Client: The target is a DUF4124 domain-containing protein from Reyranella: MRFFLHISLVGLSMFSSAAWADQAAATACSTKLSKDGQLIYSKAAPTVTPKTDIKDAVISVARPMVMNGSMSRDAARTAGEAAGECLKLLK
The starting binder is a nanobody: QVQLVESGGGLVQAGDSLRVSCAGSGFTSSIKELGWFRQAPGKEREFVASISRGGLTDYADSVRGRFTISRDNAESMMYLQMNSLKPEDTAVYYCAAATDYWALTLSAEDFDYWGQGTQVTVSS

The predicted pose of the binder on its target:
């Protein structure tokens, strides 16, 4: 079963530590982002699944911010591209 | 090199539904966003709906809940299902395509290729 190191012995799935390492790697990546990139990452990360198109996840967050004026187009492009690289680590 | 041709426009009554279509010469991987714009007499061309290559949709507030955009990449087709039509929906409807992922403002300047338009007229 997938739980063992920090979880009860029973009811487990066969988790490799790869799932925890993927989250840790993505989190570490996100700490290096600009403020705008961290904002995009934090809003997009909960929506990421193995089937998620990362560019769409980023755009879904960034487009409303650009359209309402809270982030410039250039900032959203730069920060969004960087956040997207971190988000790929969640897949 | 991308060619877009709209069809399916016509005259309908308020409350009716209509489906317009856009046939492309090929929705290559370089086409990142497809969209519908419209232009009423005496007004500027305005955004209606968009769909990304991955299926992310967006809508103008005036049509949200009434219009549905879709695409069929295998057939190089895009559609706009327009339900609960109103006289203010009367316009020429244009199919458009963008090569930039970052068509973030969904304004006409973000789109590189355009069709010639199809007229939709909604009578009261």
């Amino acid at each position: 079963m997938r739980f063992f190191l920090h979880i009860s012995l029973v009811g487990l799935s066969m988790f490799s530590s790869a799932a925890w390492a993927d989250q840790a790697a993505a989190t570490a990546c996100s700490t290096k982002l600009s403020k705008d990139g961290q904002l995009i990452y934090s809003k997009a990360a909960p929506t990421v699944t193995p089937k998620t198109d990362i560019k769409d996840a980023v755009i879904s967050v960034a487009r409303p911010m650009v359209m309402n004026g809270s982030m410039s187009r250039d900032a959203a492009r730069t920060a969004g591209e960087a956040a997207g690289e971190c988000l790929k680590l969640l897949k | 090199q991308v060619q877009l041709v709209e069809s399916g426009g016509g005259l309908v009554q308020a409350g009716d539904s209509l489906r317009v279509s856009c046939a492309g010469s090929g929705f290559t991987s370089s086409i990142k966003e497809l969209g519908w714009f419209r232009q009423a007499p005496g007004k500027e061309r305005e955004f209606v709906a968009s769909i990304s290559r991955g299926g992310l949709t967006d809508y103008a507030d005036s049509v949200r809940g009434r219009f549905t955009i879709s695409r069929d990449n295998a057939e190089s087709m895009m559609y706009l299902q327009m339900n609960s039509l109103k006289p203010e929906d009367t316009a020429v409807y244009y199919c458009a395509a963008a090569t930039d992922y970052w068509a973030l403002t969904l304004s006409a300047e973000d789109f590189d290729y355009w069709g010639q338009g199809t007229q939709v007229t909604v009578s009261s």
Where do they meet?

Consultant: On a mostly helical face of the target, where Val58, Ile59 and Val66 lie among the charged Lys55, Asp56, Arg63, Arg73, Arg77 and Glu81. The nanobody reaches it through CDR1, CDR2 and especially CDR3. Numbering is sequential along each chain, not an antibody scheme. All structures, and all verdicts on whether an edit helps or hurts binding, are computed rather than measured.

Client: What do aspartate 58 to threonine and leucine 106 to isoleucine do?

Consultant: They are expected to enhance affinity, and this candidate becomes the running best. In CDR2, Thr58 trades a salt bridge with the target's Arg63 for a hydrogen bond and also rests against Met67. In CDR3, Ile106 keeps leucine's contact with Arg63 and adds the target's Val66 and Met67. Better nonpolar coverage may explain the joint gain.

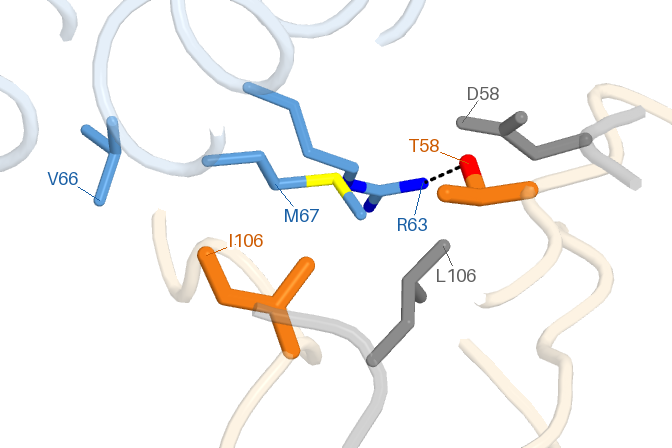
Leucine 106 to isoleucine and aspartate 58 to threonine, with old side chains gray, new ones orange and the target's Arg63, Val66 and Met67 blue. Each close-up shows one of several predicted models, with close polar atoms joined by dashes; the description keeps to bonds found in a majority of the models.

Client: From there, serine 50 to alanine and aspartate 100 to isoleucine?

Consultant: The modelled interaction gets much weaker. Ser50 only grazes the target's Arg63, but Asp100 in CDR3 forms a salt bridge with the target's Arg77. Neither replacement makes a lasting contact, and the lost charge pair is the likelier cause.

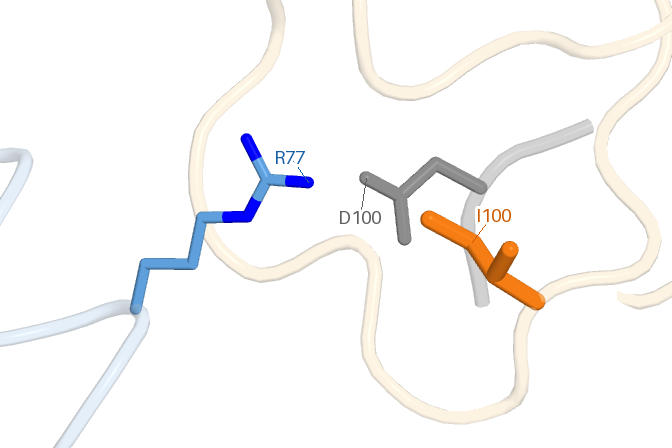
Aspartate 100 to isoleucine, with the target's Arg77.

Client: Threonine 58 to aspartate, with glutamate 109 to lysine?

Consultant: That ranks far worse, with no reliable binding arrangement. Thr58's contacts are given up, and CDR3's Glu109, which pairs with the target's Arg73, turns positive. Since the starting design accommodates Asp58, repulsion between lysine and arginine is a plausible contributor.

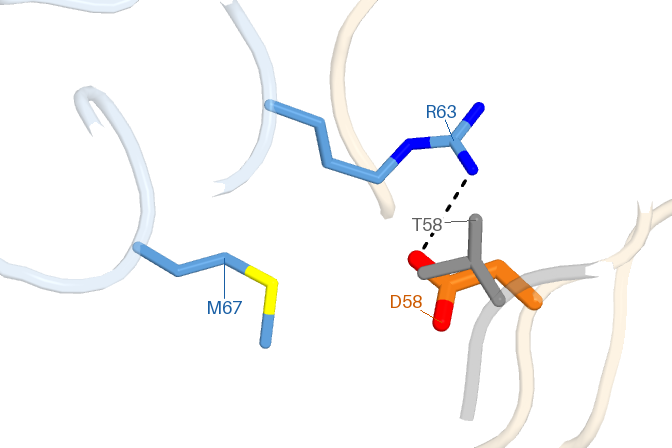
Threonine 58 to aspartate, with the target's Arg63 and Met67.

Client: Tyrosine 101 to aspartate and isoleucine 106 to valine?

Consultant: These are expected to reduce affinity. CDR3's Tyr101 lies against the target's Lys55, which aspartate hardly reaches despite its opposite charge. Val106 keeps the target's Arg63 and Met67 but loses Val66. Both side chains may simply be too short.

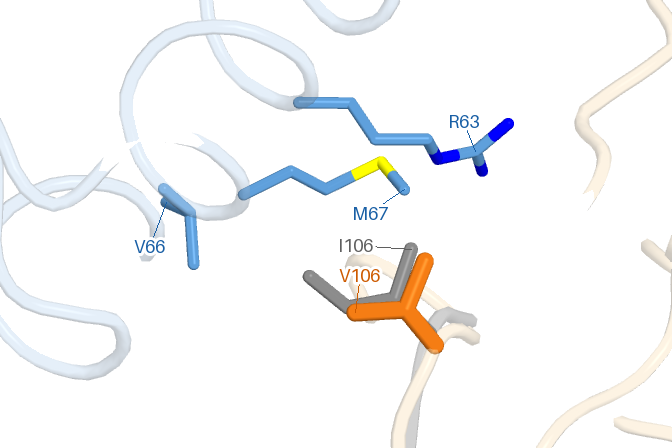
Isoleucine 106 to valine, with the target's Arg63, Val66 and Met67.

Client: Tyrosine 101 to glutamine, alanine 103 to leucine and threonine 105 to leucine?

Consultant: This CDR3 set is predicted to be tolerated, ranking about level, so the running best stands. Gln101 retains contact with the target's Lys55. Leu103 makes a backbone hydrogen bond to the target's Arg63, while the binder's Leu104 loses one. Leu105 exchanges threonine's hydrogen bond to Arg63 for contact with the target's Val66. Gains and losses appear to cancel.

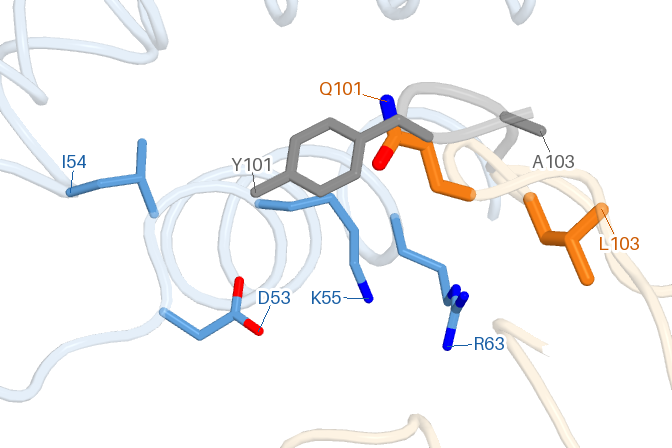
Tyrosine 101 to glutamine and alanine 103 to leucine, with target residues including Lys55 and Arg63.

Client: Serine 52 to threonine, with tyrosine 101 to glutamine and alanine 103 to leucine?

Consultant: This is a better predicted binder and the new running best. Thr52 in CDR2 preserves serine's hydrogen bond to the target's Asp56, and Gln101 and Leu103 behave as before. The binder's Trp102 and Leu104 gain contact with the target's Arg77, including a backbone hydrogen bond from Trp102, though its Glu33 loses a salt bridge to Lys55. A better-seated CDR3 may be responsible, but no single edit can be credited.

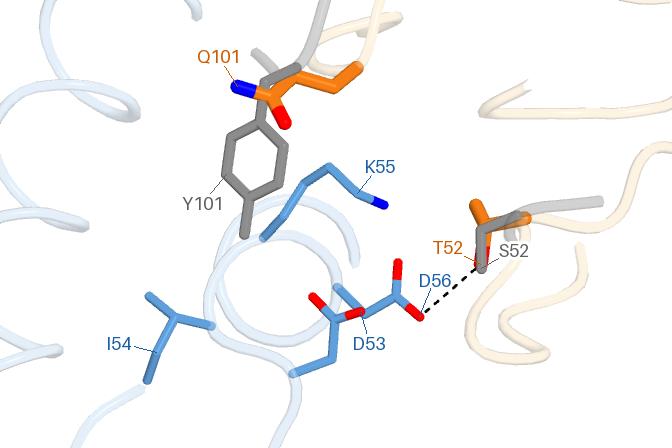
Tyrosine 101 to glutamine and serine 52 to threonine, with target residues including Lys55 and Asp56.

Client: Leucine 56 to arginine, leucine 103 to methionine and leucine 104 to aspartate?

Consultant: They are predicted to be severely damaging, and the complex becomes uncertain. In the running best, CDR2's Leu56 covers the target's Asp56, Ile59 and Ser60, while Leu104 covers its Ile59, Ala76 and Arg77. Placing charges on this largely nonpolar patch is probably costly. Methionine's share is unclear.

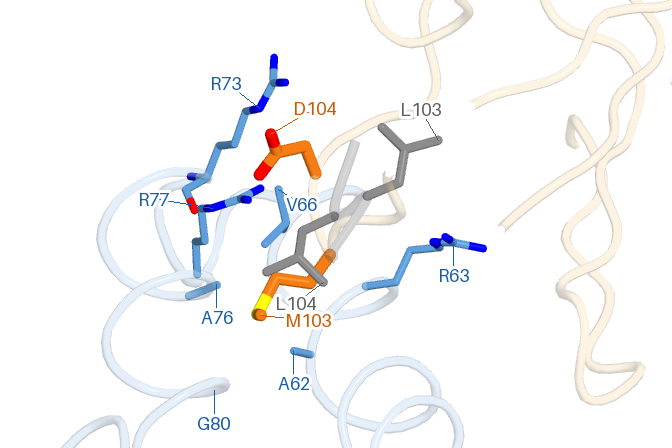
Leucine 103 to methionine and leucine 104 to aspartate, laid onto the earlier pose, with target residues including Arg63, Ala76 and Arg77.

Client: Threonine 58 to isoleucine and aspartate 100 to tyrosine?

Consultant: The candidate ranks much worse and has no dependable placement. Isoleucine cannot supply threonine's hydrogen bond to the target's Arg63, and tyrosine lacks the charge that pairs with its Arg77. Either loss could matter.

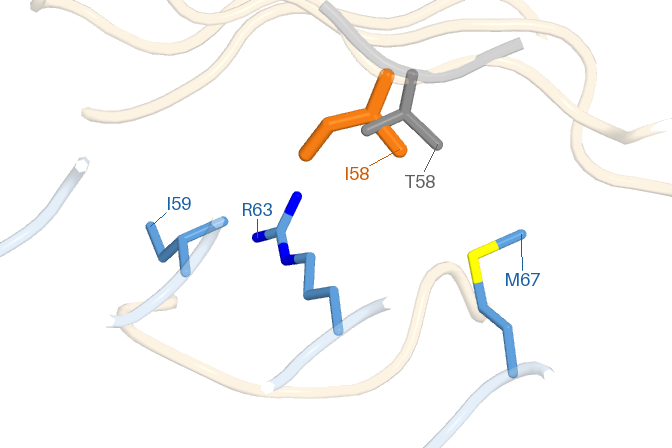
Threonine 58 to isoleucine, with the target's Ile59, Arg63 and Met67.

Client: Leucine 103 to phenylalanine and leucine 104 to glutamine?

Consultant: The modelled interaction weakens. Phe103 spreads over the target's Val58, Ile59, Ala62, Ala76, Arg77 and Gly80, but the backbone bond to Arg63 goes. Gln104 hydrogen bonds to Arg77 in place of leucine's nonpolar contacts. The ring seems to take over Leu104's patch without making up for the losses.

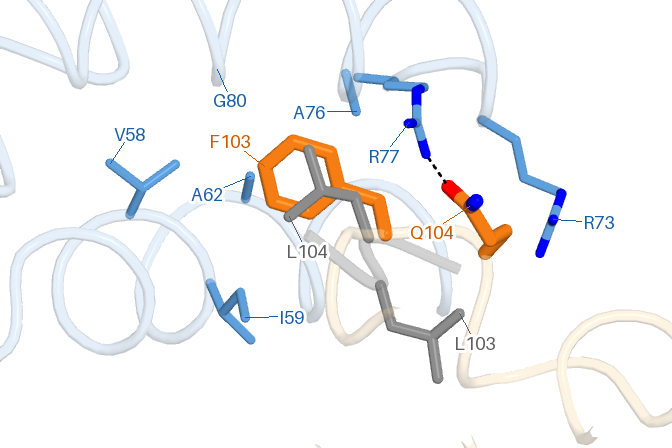
Leucine 104 to glutamine and leucine 103 to phenylalanine, the old binder laid onto the new pose, with target residues including Ile59, Ala76 and Arg77.

Client: Glutamate 33 to aspartate and aspartate 100 to glutamine?

Consultant: Expected affinity falls sharply. CDR1's Glu33 forms a salt bridge with the target's Arg63, which the shorter aspartate fails to keep. Neutral Gln100 only brushes the target's Arg77, and Trp102 loses its backbone bond there. Reach, as well as charge, seems to count.

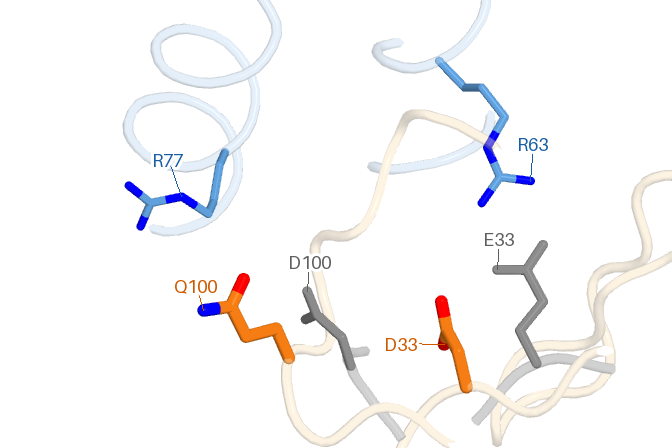
Aspartate 100 to glutamine and glutamate 33 to aspartate, with the target's Arg63 and Arg77.

Client: Glycine 54 to tyrosine and glycine 55 to arginine?

Consultant: That gives a poorer predicted binder. These CDR2 glycines skim the target's surface around Asp56. Tyr54 gains contact with the target's Asp53, but Arg55 finds no steady partner, and Trp102 loses its backbone bond to Arg77. The contacts leave the cause unclear, though the loop may need glycine's flexibility.

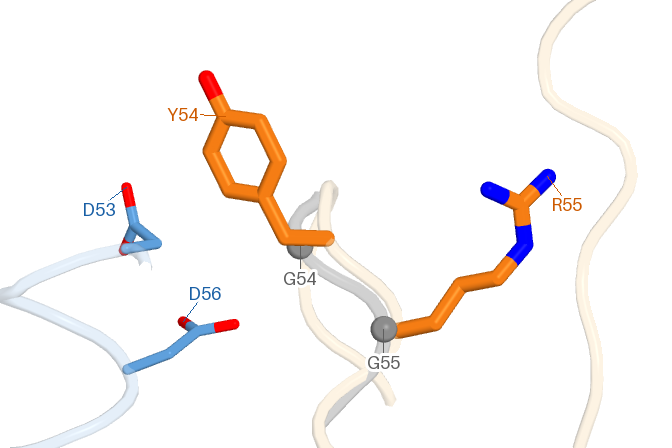
Glycine 54 to tyrosine and glycine 55 to arginine, with the target's Asp53 and Asp56.

Client: Glutamate 33 to tyrosine and aspartate 110 to phenylalanine?

Consultant: The ranking drops steeply, and the binder's position is in doubt. Tyrosine cannot form Glu33's salt bridge with the target's Arg63. CDR3's Asp110 is only marginally in touch with the target's Arg73, so position 33 is the stronger suspect.

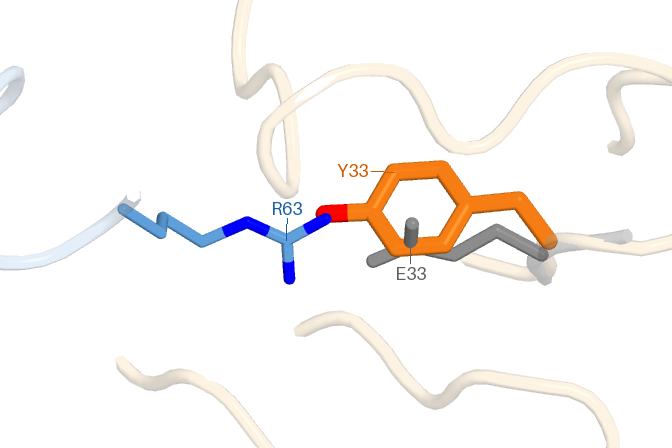
Glutamate 33 to tyrosine, laid onto the earlier pose, with the target's Arg63.

Client: Threonine 52 to valine and aspartate 110 to methionine?

Consultant: Predicted binding is far weaker, with no trustworthy complex. Valine resembles threonine in shape but lacks the hydroxyl that bonds to the target's Asp56. That may be the problem, although Met110 cannot be excluded.

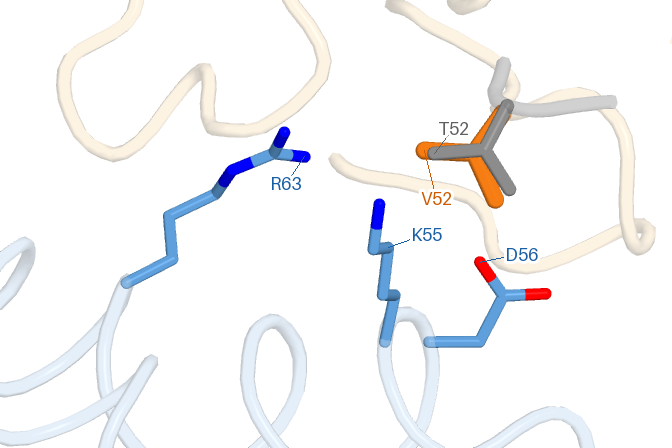
Threonine 52 to valine, with the target's Lys55, Asp56 and Arg63.

Client: Threonine 105 to leucine and aspartate 110 to threonine?

Consultant: The pair is predicted to be advantageous and becomes the running best. Leu105 settles against the target's Val66 and Arg73, which threonine only grazes, while Thr110 stays as peripheral as aspartate. The binder's Leu104 adds the target's Ala62 and Val66, and Ile106 adds Met67. A fuller hydrophobic cluster is a likely reason, though Leu105 also appears in the earlier candidate that ranks level.

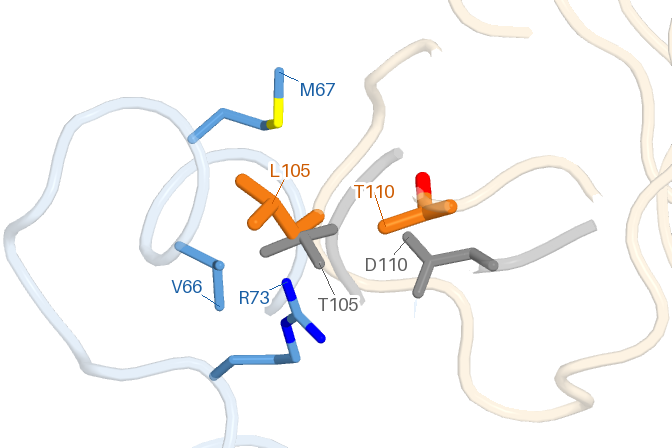
Threonine 105 to leucine and aspartate 110 to threonine, with the target's Val66, Met67 and Arg73.

Client: Glutamate 33 to phenylalanine and threonine 58 to isoleucine?

Consultant: A large loss of affinity is expected. Phe33 gives up the salt bridge to the target's Arg63, and Ile58 still touches that arginine but cannot hydrogen bond. The binder's Leu103 and Ile106 lose hold of it too, suggesting that its polar partners organize the surrounding interface.

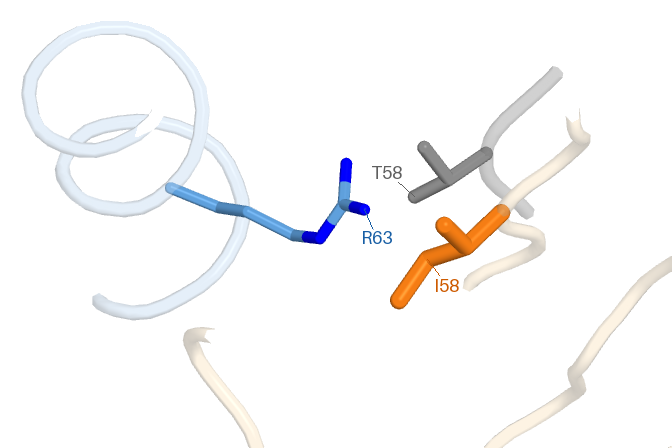
Threonine 58 to isoleucine, with the target's Arg63.

Client: Glutamate 33 to tryptophan and leucine 56 to asparagine?

Consultant: This ranks far worse, without a credible fit. Tryptophan removes the charge facing the target's Arg63, and polar asparagine is presumably a poor substitute for leucine over the target's Ile59.

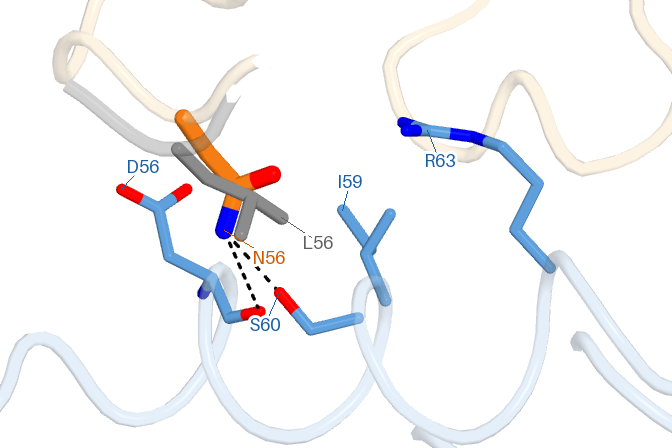
Leucine 56 to asparagine, with the target's Asp56, Ile59, Ser60 and Arg63.

Client: Leucine 56 to asparagine, with tryptophan 102 to glutamate?

Consultant: It is a much poorer predicted binder, and its placement is unresolved. Trp102 spans the target's Lys55, Val58, Ile59, Arg77 and Glu81, hydrogen bonding to Glu81. Glutamate offers far less surface and could repel that residue, on top of any cost from Asn56.

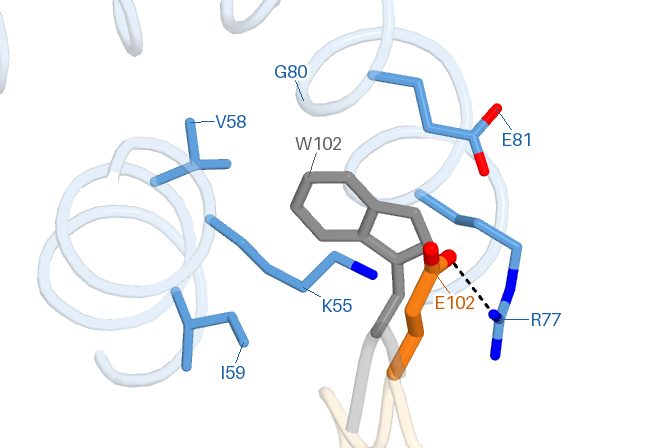
Tryptophan 102 to glutamate, with target residues including Val58, Ile59, Arg77 and Glu81.

Client: Glutamate 33 to proline and leucine 56 to isoleucine?

Consultant: The prediction is heavily damaging, with no settled complex. Proline removes the salt bridge to the target's Arg63 and may distort CDR1. That could mask whether isoleucine can take leucine's place against the target's Ile59.

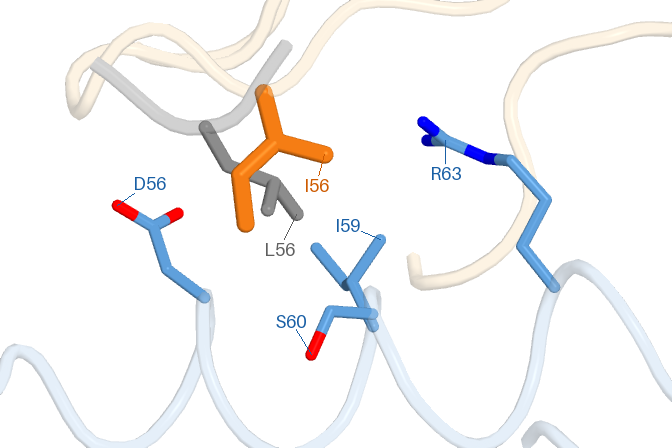
Leucine 56 to isoleucine, with the target's Asp56, Ile59, Ser60 and Arg63.

Client: Which design comes out on top?

Consultant: The one carrying Thr52, Thr58, Gln101, Leu103, Leu105, Ile106 and Thr110. It ranks far better than the start, with a confidently predicted interface: QVQLVESGGGLVQAGDSLRVSCAGSGFTSSIKELGWFRQAPGKEREFVASITRGGLTTYADSVRGRFTISRDNAESMMYLQMNSLKPEDTAVYYCAAATDQWLLLISAETFDYWGQGTQVTVSS

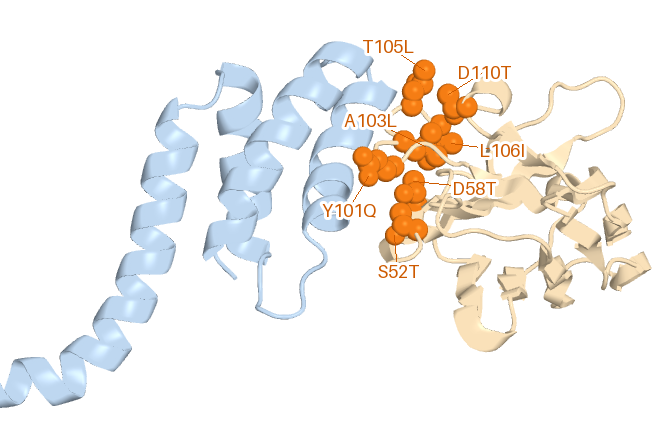
The final complex, with the target pale blue, the binder pale orange and side chains that differ from the start as orange spheres.

Client: So what does this target want from a binder?

Consultant: The predictions favor a hydrophobic center ringed by polar partners. In the center, the binder's Trp102, Leu104 and Leu56 cover the target's Ile59 and its neighbors, with Leu105 and Ile106 extending over Val66 and Met67. Around them, the target's Arg63 takes a long acid at binder position 33, a hydroxyl at 58 and a backbone bond from 103. Its Arg77 takes aspartate at 100, its Asp56 a small hydroxyl-bearing side chain at 52, and its Lys55 glutamine or tyrosine at 101.

Because the edits come in groups, individual roles remain inferences. Still, the predictions argue against replacing Glu33 or Asp100, removing the hydroxyls at 52 and 58, putting polar or charged residues at 56, 102 or 104, enlarging the glycines at 54 and 55, or pointing a positive charge at the target's Arg73.